The starting design was a 64-residue minibinder with three helices, modelled against a bacterial carboxymuconolactone decarboxylase-like domain-containing protein.

Target sequence: MPFLKSLPENAGPPHVFKRHPEVYGPFSEMSEALMNGPSPLSQAERELILAYAAGVMGCDFVYTGHSEVAYARGIPRGTLEALLEDPDSAPVNDRLRPLLAFVRKLAADPNGMRQEDADAVFAAGWDEDALHDAVAVTARAGFMHRLVQGMGFAPLDPEVAKSHAGKRVEHGYVNIYRTFRKPG

Starting design: LIDPDDKELFDELFELYMKILDEVVYNEDEPPDDILKRLVDEFSRRTGVSPEDILRSMRGFATV

The predicted pose of the binder on its target:
């Protein structure tokens, strides 16, 4: 049950976003630019990173929704489960491994980040824009993790998350729920 | 679950979700769970879909 009595039992982030458009209008535009704008990382790779970071943080809400979006964008099904169980043996290309190791450490132990962690990403052939985007996507997962837990929102059913993932792919982050438009 | 390949019904489900969002935010006179029940029951009567299936399917719109 959501913690706020003004929210119904089915509430989720769109209820919060609609109530606070001065906060979540810019947040949704930032999310669109970050997740779907120009990047050395594909849109599929950014959804993979978002879901992986959420899974490492233990955020079932964010993980369940965004893992299905990653799969809808073409990440092979099962990749995220394999990464969470054993990142060294997961079926990802060799260039992604150092980047995902960076993301895993950042998600679990942000105060422990060292220069050598970044250097491993660069040594794999990624540039500074790729590192920035991976950092920012990880931080976005952390923001939503705290928001959903702080509001008491229940995680999605995985079957429901799978059935709805195409809506996110089709509409992106700004327009998916029309939460910032006046009623018609 | 409402099938997302039934595009007309799935689009109607999305419009129900958006109406509930608007009413929860703007209808200060009706409790939020009563708004939810009323609008879900209206949709159920019109479409023949059970309230349980409507609520479960609509939950998928709850993420951003």
């Amino acid at each position: 049950m959501p913690f706020l009595k003004s929210l119904p039992e089915n509430a989720g982030p769109p209820h919060v976003f609609k109530r606070h458009p001065e906060v979540y209008g810019p947040f949704s535009e930032m999310s669109e630019a970050l997740m779907n704008g120009p990047s050395p990382l594909s849109q599929a790779e950014r959804e993979l990173i978002l879901a992986y970071a959420a899974g490492v943080m233990g955020c079932d809400f964010v993980y369940t929704g965004h893992s299905e979006v990653a799969y809808a964008r073409g990440i092979p099904r099962g990749t995220l489960e394999a990464l969470l169980e054993d990142p060294d043996s997961a079926p990802v290309n060799d260039r992604l491994r150092p980047l995902l190791a960076f993301v895993r450490k950042l998600a679990a132990d942000p105060n422990g980040m060292r220069q050598e962690d970044a250097d491993a990403v660069f040594a794999a052939g990624w540039d500074e824009d790729a590192l920035h985007d991976a950092v920012a996507v990880t931080a976005r997962a952390g923001f939503m993790h705290r928001l959903v837990q702080g509001m008491g929102f229940a995680p999605l059913d995985p079957e429901v998350a799978k059935s709805h993932a195409g809506k996110r792919v089709e509409h992106g982050y700004v327009n998916i729920y029309r939460t910032f438009r006046k009623p018609g | 679950l409402i099938d997302p390949d039934d595009k007309e019904l799935f689009d109607e489900l999305f419009e129900l979700y958006m109406k509930i969002l608007d009413e929860v935010v703007y209808n200060e006179d009706e409790p939020p769970d009563d708004i939810l029940k009323r609008l879900v029951d209206e949709f159920s009567r019109r479409t023949g879909v059970s309230p349980e299936d409507i609520l479960r399917s609509m939950r998928g719109f709850a993420t951003v």

The binder's first helix lay across two target regions, with Phe10 and Phe14 against the stretch from target His164 to Tyr177, and Tyr17 through Tyr26 mainly against the target helix bearing Pro14, His15, Lys18 and Arg19. Its second helix met the target's N-terminal loop, while its third helix and tail made many of the hydrogen bonds. All structures and outcomes here were predicted by a model, and none was measured in an experiment. Each mutant changed binder residues in the incumbent, the best design up to that point, and was judged against it.

## Mutant 1: positions 18 and 59

Met18 to Phe in the first helix and Arg59 to Pro in the third left predicted affinity about the same. Phe18 kept methionine's contact with target Tyr177 and added Arg178. Arg59 had hydrogen-bonded to the backbone of target Asn10, Ala11 and Ala154, whereas proline, which has no donor, rested against target His164 and Tyr177 in a shifted pose. New packing may have offset the lost bonds. Neither mutation was kept.

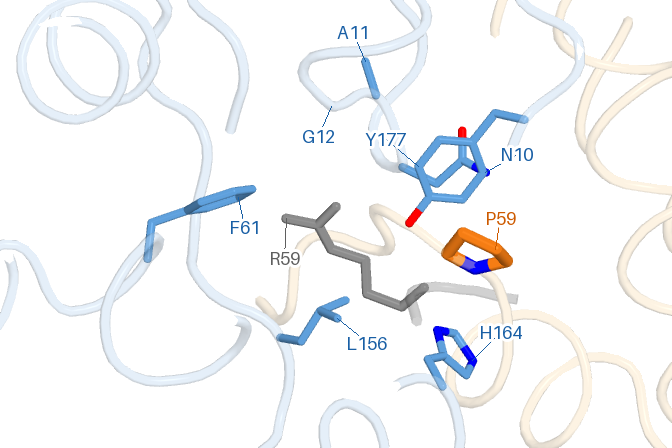
Arg59 to Pro near target Asn10, Ala11, His164 and Tyr177, with the old side chain gray, the new one orange and target residues blue. Only one of the repeated predictions is pictured each time, with dashes for its possible hydrogen bonds; some don't hold up in repeat predictions, and the text doesn't count them.

## Mutant 2: positions 18 and 26

With Met18 to Ile and Tyr26 to Trp, both in the first helix, the modelled interface held level and the incumbent stayed. Isoleucine met target Tyr177 as methionine had, suggesting that several hydrophobic shapes fit there. Trp26 left target Lys18 for Arg181, Lys182 and Pro183, trading one surface for another.

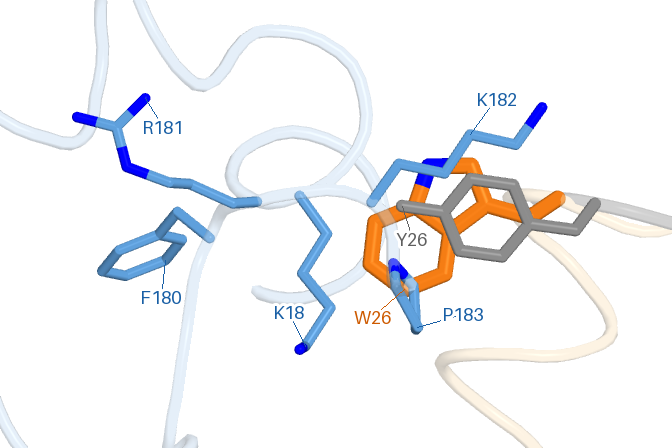
Tyr26 to Trp, with target Lys18 and Phe180 through Pro183.

## Mutant 3: positions 57 and 59

Ser57 to Glu and Arg59 to Leu, in the third helix, lowered predicted affinity. Glu57 retained the backbone hydrogen bond to target His164 and also bonded to it through its side chain. Leu59 touched target Asn10 but could not replace arginine's bonds to the target backbone, and binder Arg56 lost its salt bridge to target Glu159. These losses probably outweighed the gain.

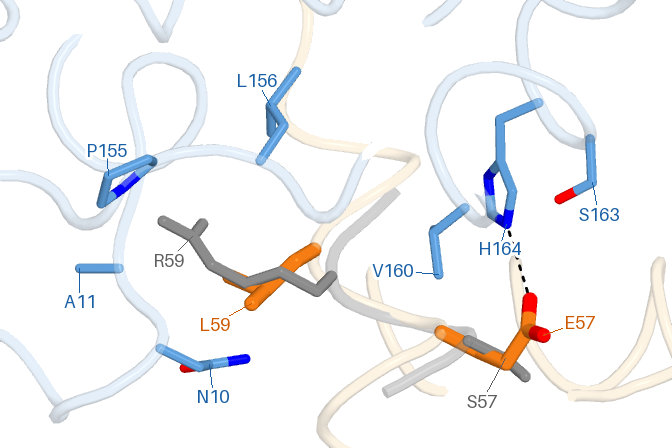
Ser57 to Glu and Arg59 to Leu, with target Asn10, Ala11 and His164.

## Mutant 4: position 10

Phe10 to Trp, in the first helix, made the design less likely to bind, by the model. Phenylalanine had lain against target His164, while the larger ring sat on Val160 and Ser163. Binder Leu1 and Pro4 lost their respective contacts with those two residues, and binder Ser57 lost its bond to target His164. Tryptophan appeared to displace its neighbours.

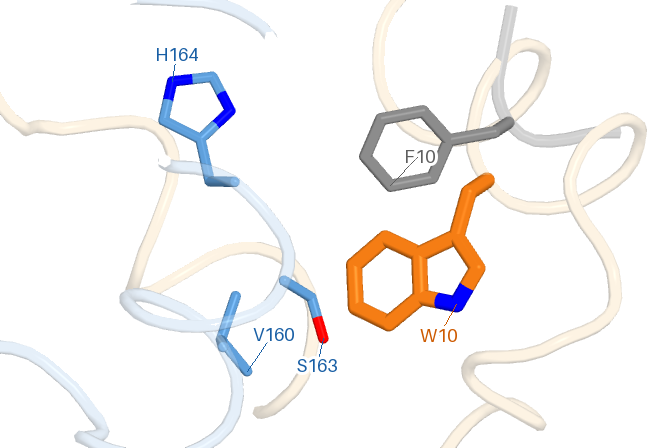
Phe10 to Trp beside target Val160, Ser163 and His164.

## Mutant 5: positions 22 and 25

After Asp22 to Gly and Val25 to Arg, the modelled interface deteriorated sharply. Late in the first helix, Asp22 had formed a salt bridge with target Lys18, and Val25 had leaned on target Lys18 and Arg19. The mutant could not be placed reliably, so its contacts were unknown. Removing an acid and adding a positive charge beside two basic residues could explain this, as could glycine loosening the helix.

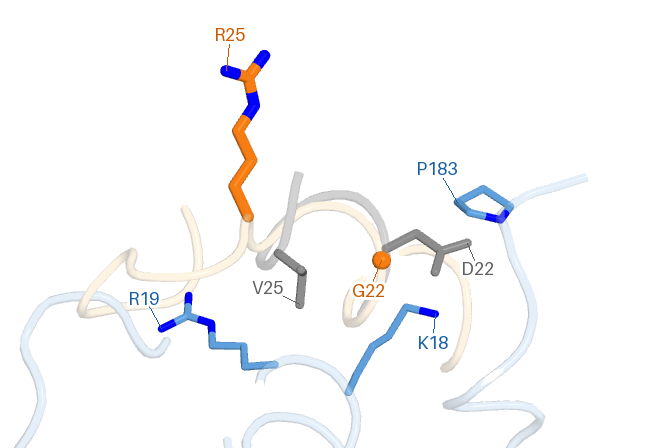
Asp22 to Gly and Val25 to Arg, laid onto the incumbent's pose near target Lys18 and Arg19.

## Mutant 6: positions 25 and 36

Val25 to Glu with Leu36 to Arg gave far lower predicted affinity. Charges replaced the nonpolar side chains that had met target Lys18 and Arg19 from the first helix and target Asn10 from the second. Glutamate might have seemed a match for the basic pair, but no dependable pose emerged, and the damage could not be assigned to either mutation.

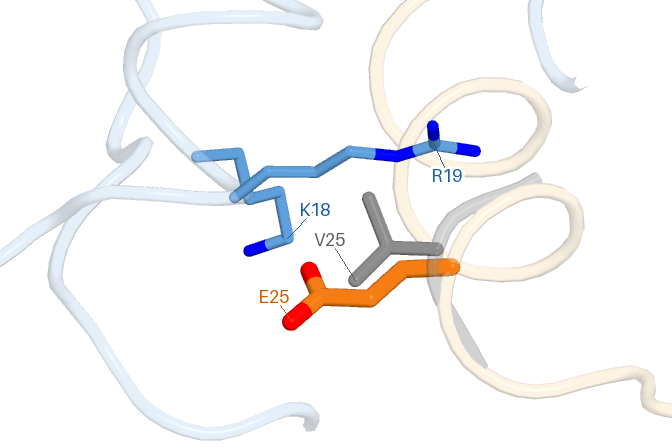
Val25 to Glu, overlaid on the incumbent's pose beside target Lys18 and Arg19.

## Mutant 7: positions 32 and 56

Pro32 to His and Arg56 to Lys left the design about as likely to bind, by the model, and were not adopted. In the second helix, proline had nestled against target Ser6, Leu7 and Pro8, a loop that histidine only grazed. In the third, lysine kept the salt bridge to target Glu159 and touched Val160, but lost Asp157. Binder Tyr17 also slipped off target Pro14 and His15. The contacts did not explain why so much loosening cost so little.

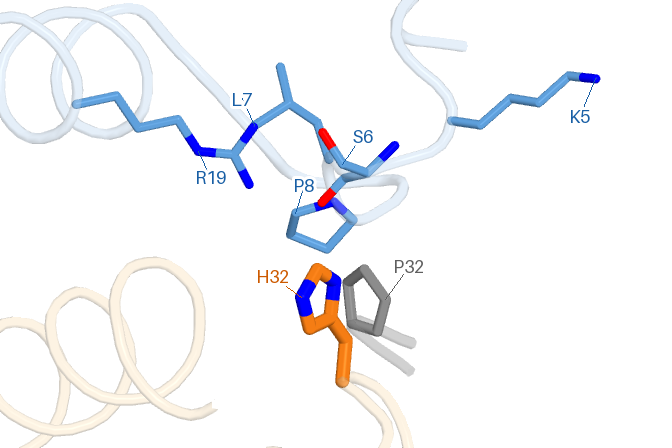
Pro32 to His, with target Ser6, Leu7, Pro8 and Arg19.

## Mutant 8: positions 26 and 61

Tyr26 to Met and Phe61 to Ser caused the modelled interface to deteriorate. Tyr26 had covered target Lys18, and the binder's Phe61, in the third helix, had packed against target His164 and Lys167. Serine is too small and polar to stand in for that ring, a plausible cause, although the mutant's pose was uncertain and neither change was tested alone.

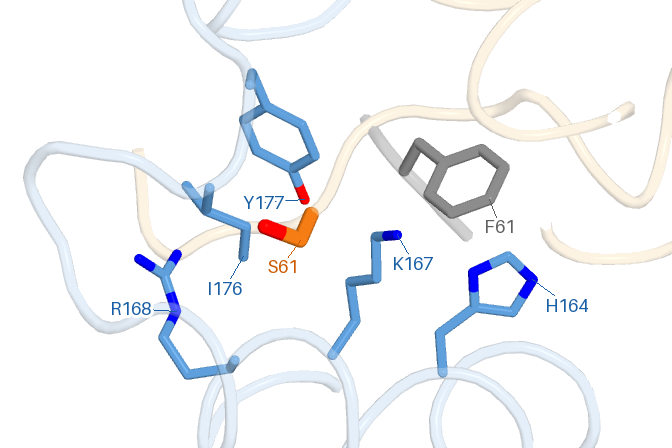
Binder Phe61 to Ser, laid onto the incumbent's pose near target His164, Lys167 and Tyr177.

## Mutant 9: positions 11 and 17

Asp11 to Glu and Tyr17 to Arg, both in the first helix, made binding far less likely, by the model. Asp11 had only brushed target Lys167, whereas Tyr17 had rested on target Pro14 and His15. No trustworthy pose was found. Exchanging a packed ring for a flexible cation seemed a likelier cause than lengthening a peripheral acid.

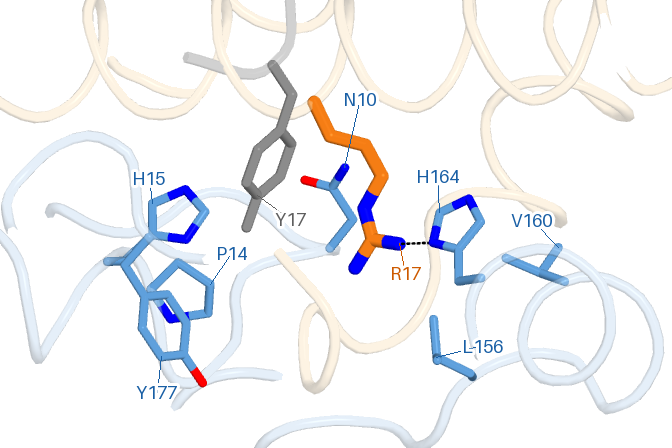
Tyr17 to Arg, with target residues including Pro14, His15 and His164.

## Mutant 10: position 59

Arg59 to Leu, this time alone, lowered predicted affinity. Hydrogen bonds to the backbone of target Asn10, Ala11 and Ala154 again gave way to simple packing on Asn10, so leucine was harmful even without Glu57. These target loops probably favored a donor for their carbonyls. Proline had been tolerated here, but alongside another mutation and in a shifted pose.

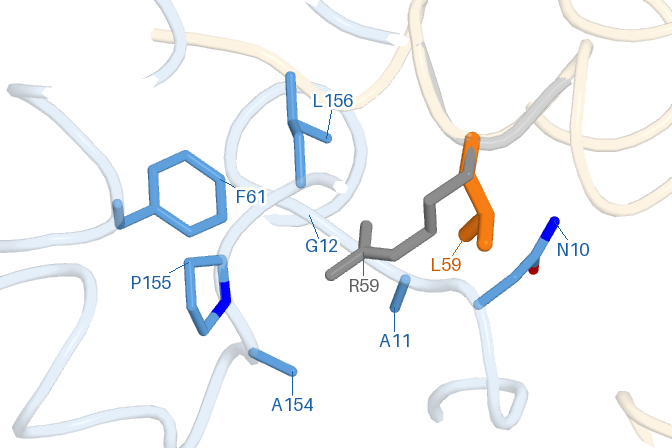
Arg59 to Leu among target Asn10, Ala11, Ala154 and Pro155.

## Mutant 11: positions 14 and 21

With Phe14 to Lys and Leu21 to Glu, the modelled interface deteriorated severely. Phe14 had packed against target Lys167, Ile176 and Tyr177, and Leu21 against target Pro14 and His15. The model could not settle on a placement for the mutant. Burying charges is costly, so the pair likely spoiled the first helix's hydrophobic face at both target regions.

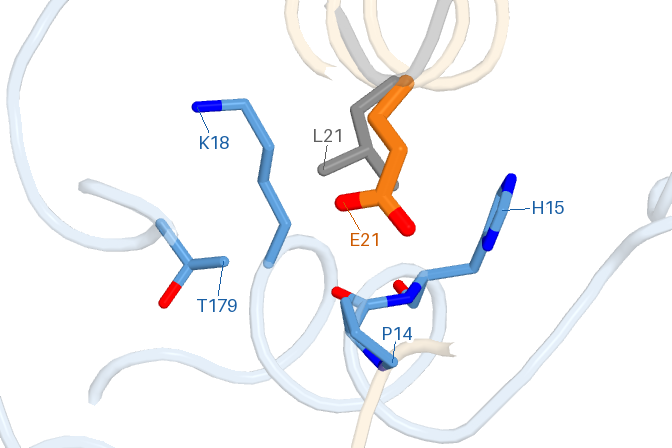
Leu21 to Glu, superimposed on the incumbent's pose by target Pro14, His15 and Lys18.

## Mutant 12: positions 1 and 24

Leu1 to Ile at the N-terminus and Val24 to Tyr in the first helix made no real difference to predicted affinity, and the incumbent stood. Ile1 only skimmed target Glu159 and Val160, where leucine had packed. Tyr24 kept valine's contacts with target Pro8 and His15, reached Leu7, and lay against Arg19 without the former backbone hydrogen bond. Binder Pro32 meanwhile lost target Leu7, suggesting that contact was mostly redistributed.

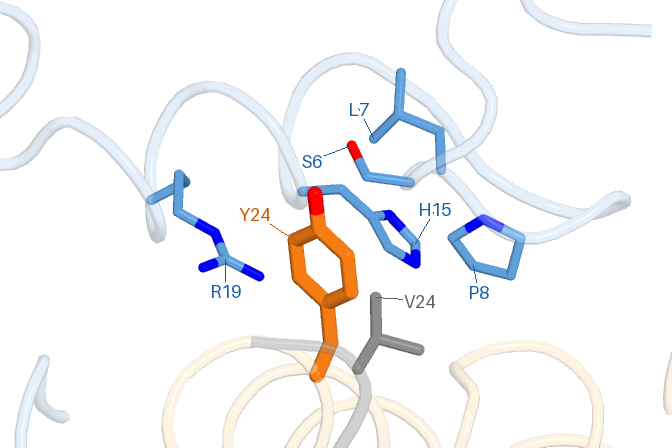
Val24 to Tyr, with target Leu7, Pro8, His15 and Arg19.

## Mutant 13: position 63

Thr63 to Asn, in the binder's tail, improved the modelled interface greatly, and this mutant became the incumbent. Threonine had touched the target's Phe61 and Leu156, with a backbone hydrogen bond to Tyr177. Asparagine stayed against target Leu156, hydrogen-bonded to His66 and the backbone of Gly65, and made a backbone bond to Arg168. Its amide reaches farther than threonine's hydroxyl and offers both donor and acceptor groups, which probably suited this polar site. The backbone of binder Val64 also bonded to target His66, though that bond had appeared in mutants 7 and 10 without a net gain.

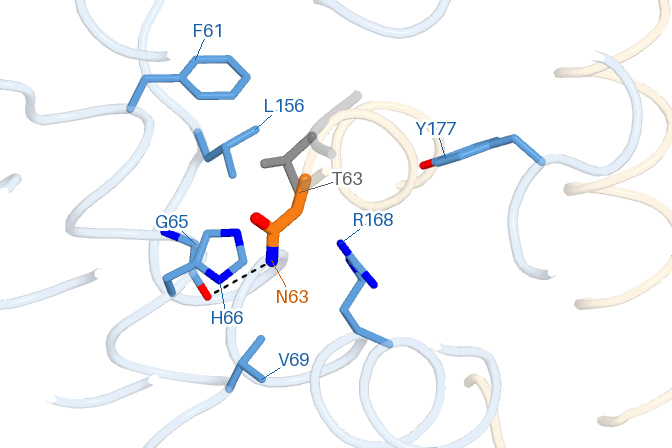
Thr63 to Asn among target Gly65, His66, Leu156 and Arg168.

## Mutant 14: positions 25 and 33

Val25 to Ala and Asp33 to Asn raised predicted affinity, and both joined Asn63 in the incumbent. In the second helix, Asp33 had hydrogen-bonded to the backbone of target Glu9 while sitting near its negative side chain. Asparagine kept the bond without the like charge. Ala25 made only faint contact with target Lys18 and Arg19, while binder Tyr26 regained its packing on Lys18. Relief of repulsion was the simplest reading, but the two contributions were not separated.

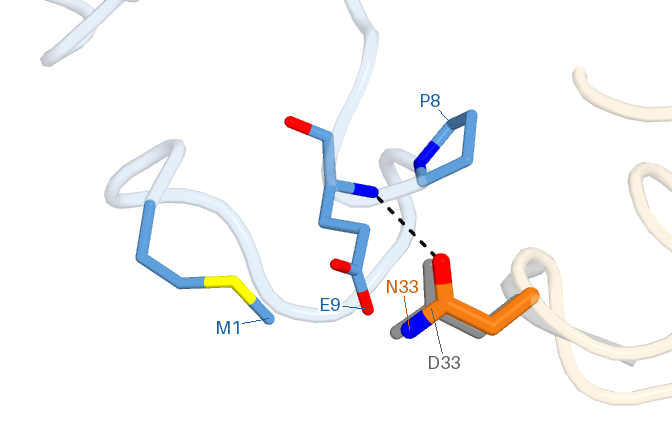
Asp33 to Asn near target Met1, Pro8 and Glu9.

## Mutant 15: position 10

Phe10 to Trp, repeated on the updated incumbent, left the modelled interface essentially unchanged and was not kept. Both rings lay against target His164 and Lys167, and the only loss was between binder Pro4 and target Lys167. Unlike in mutant 4, tryptophan stayed on phenylalanine's patch, which may be why it was tolerated in this background.

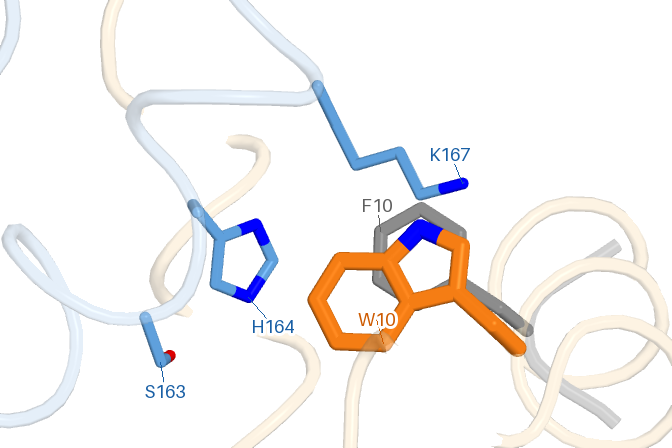
Phe10 to Trp beside target Ser163, His164 and Lys167.

## Mutant 16: positions 20 and 22

Ile20 to Gln and Asp22 to Ala, in the first helix, left the design much less likely to bind, by the model. Ile20 had scarcely reached target His15, while Asp22 had paired with target Lys18. The mutant had no reliable pose. Alanine favors helices, so the missing salt bridge offered a better link to mutant 5 than helix loosening did, though Ile20 may also have supported the binder's own fold.

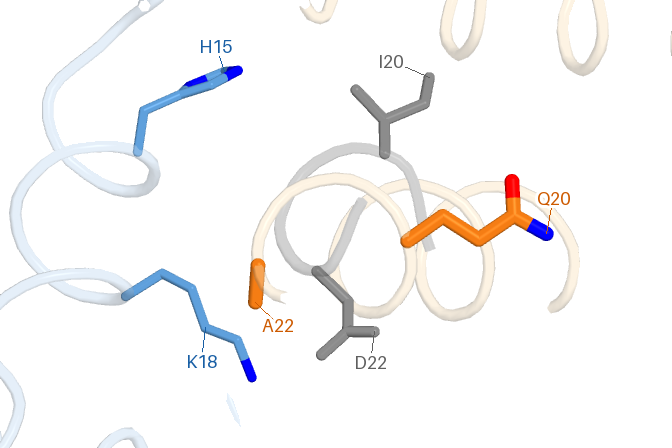
Ile20 to Gln and Asp22 to Ala, laid onto the incumbent's pose near target His15 and Lys18.

## The resulting design

The best design was mutant 14, carrying Val25 to Ala, Asp33 to Asn and Thr63 to Asn. Its interface was modelled with confidence, and its predicted affinity was far higher than at the start.

Final sequence: LIDPDDKELFDELFELYMKILDEVAYNEDEPPNDILKRLVDEFSRRTGVSPEDILRSMRGFANV

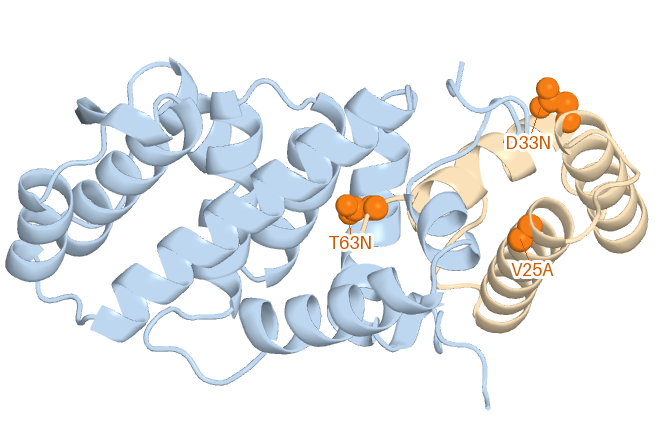
The whole final complex, with the target pale blue, the binder pale orange and the changed side chains Ala25, Asn33 and Asn63 as orange spheres.

The predictions favored well-matched polar groups near the binder's C-terminus. Single mutations supported asparagine at 63, facing target Gly65 and His66, and arginine over leucine at 59, facing the target backbone at Asn10 and Ala154. Paired mutations pointed, less firmly, to a neutral amide at 33 beside target Glu9, an acid at 22 opposite target Lys18, and a small nonpolar residue at 25. They also suggested keeping aromatic or hydrophobic side chains at binder positions 14, 17, 21 and 61, against target Pro14, His15, His164 and Ile176.

Binder positions 1, 18, 24, 26, 32 and 56 accepted some substitution without net benefit, and tryptophan at 10 was neutral at best. The changes to avoid, by the model, were new charges at 14, 17, 21 or 25 and loss of Asp22, since every mutant with a large drop in predicted affinity carried at least one of them.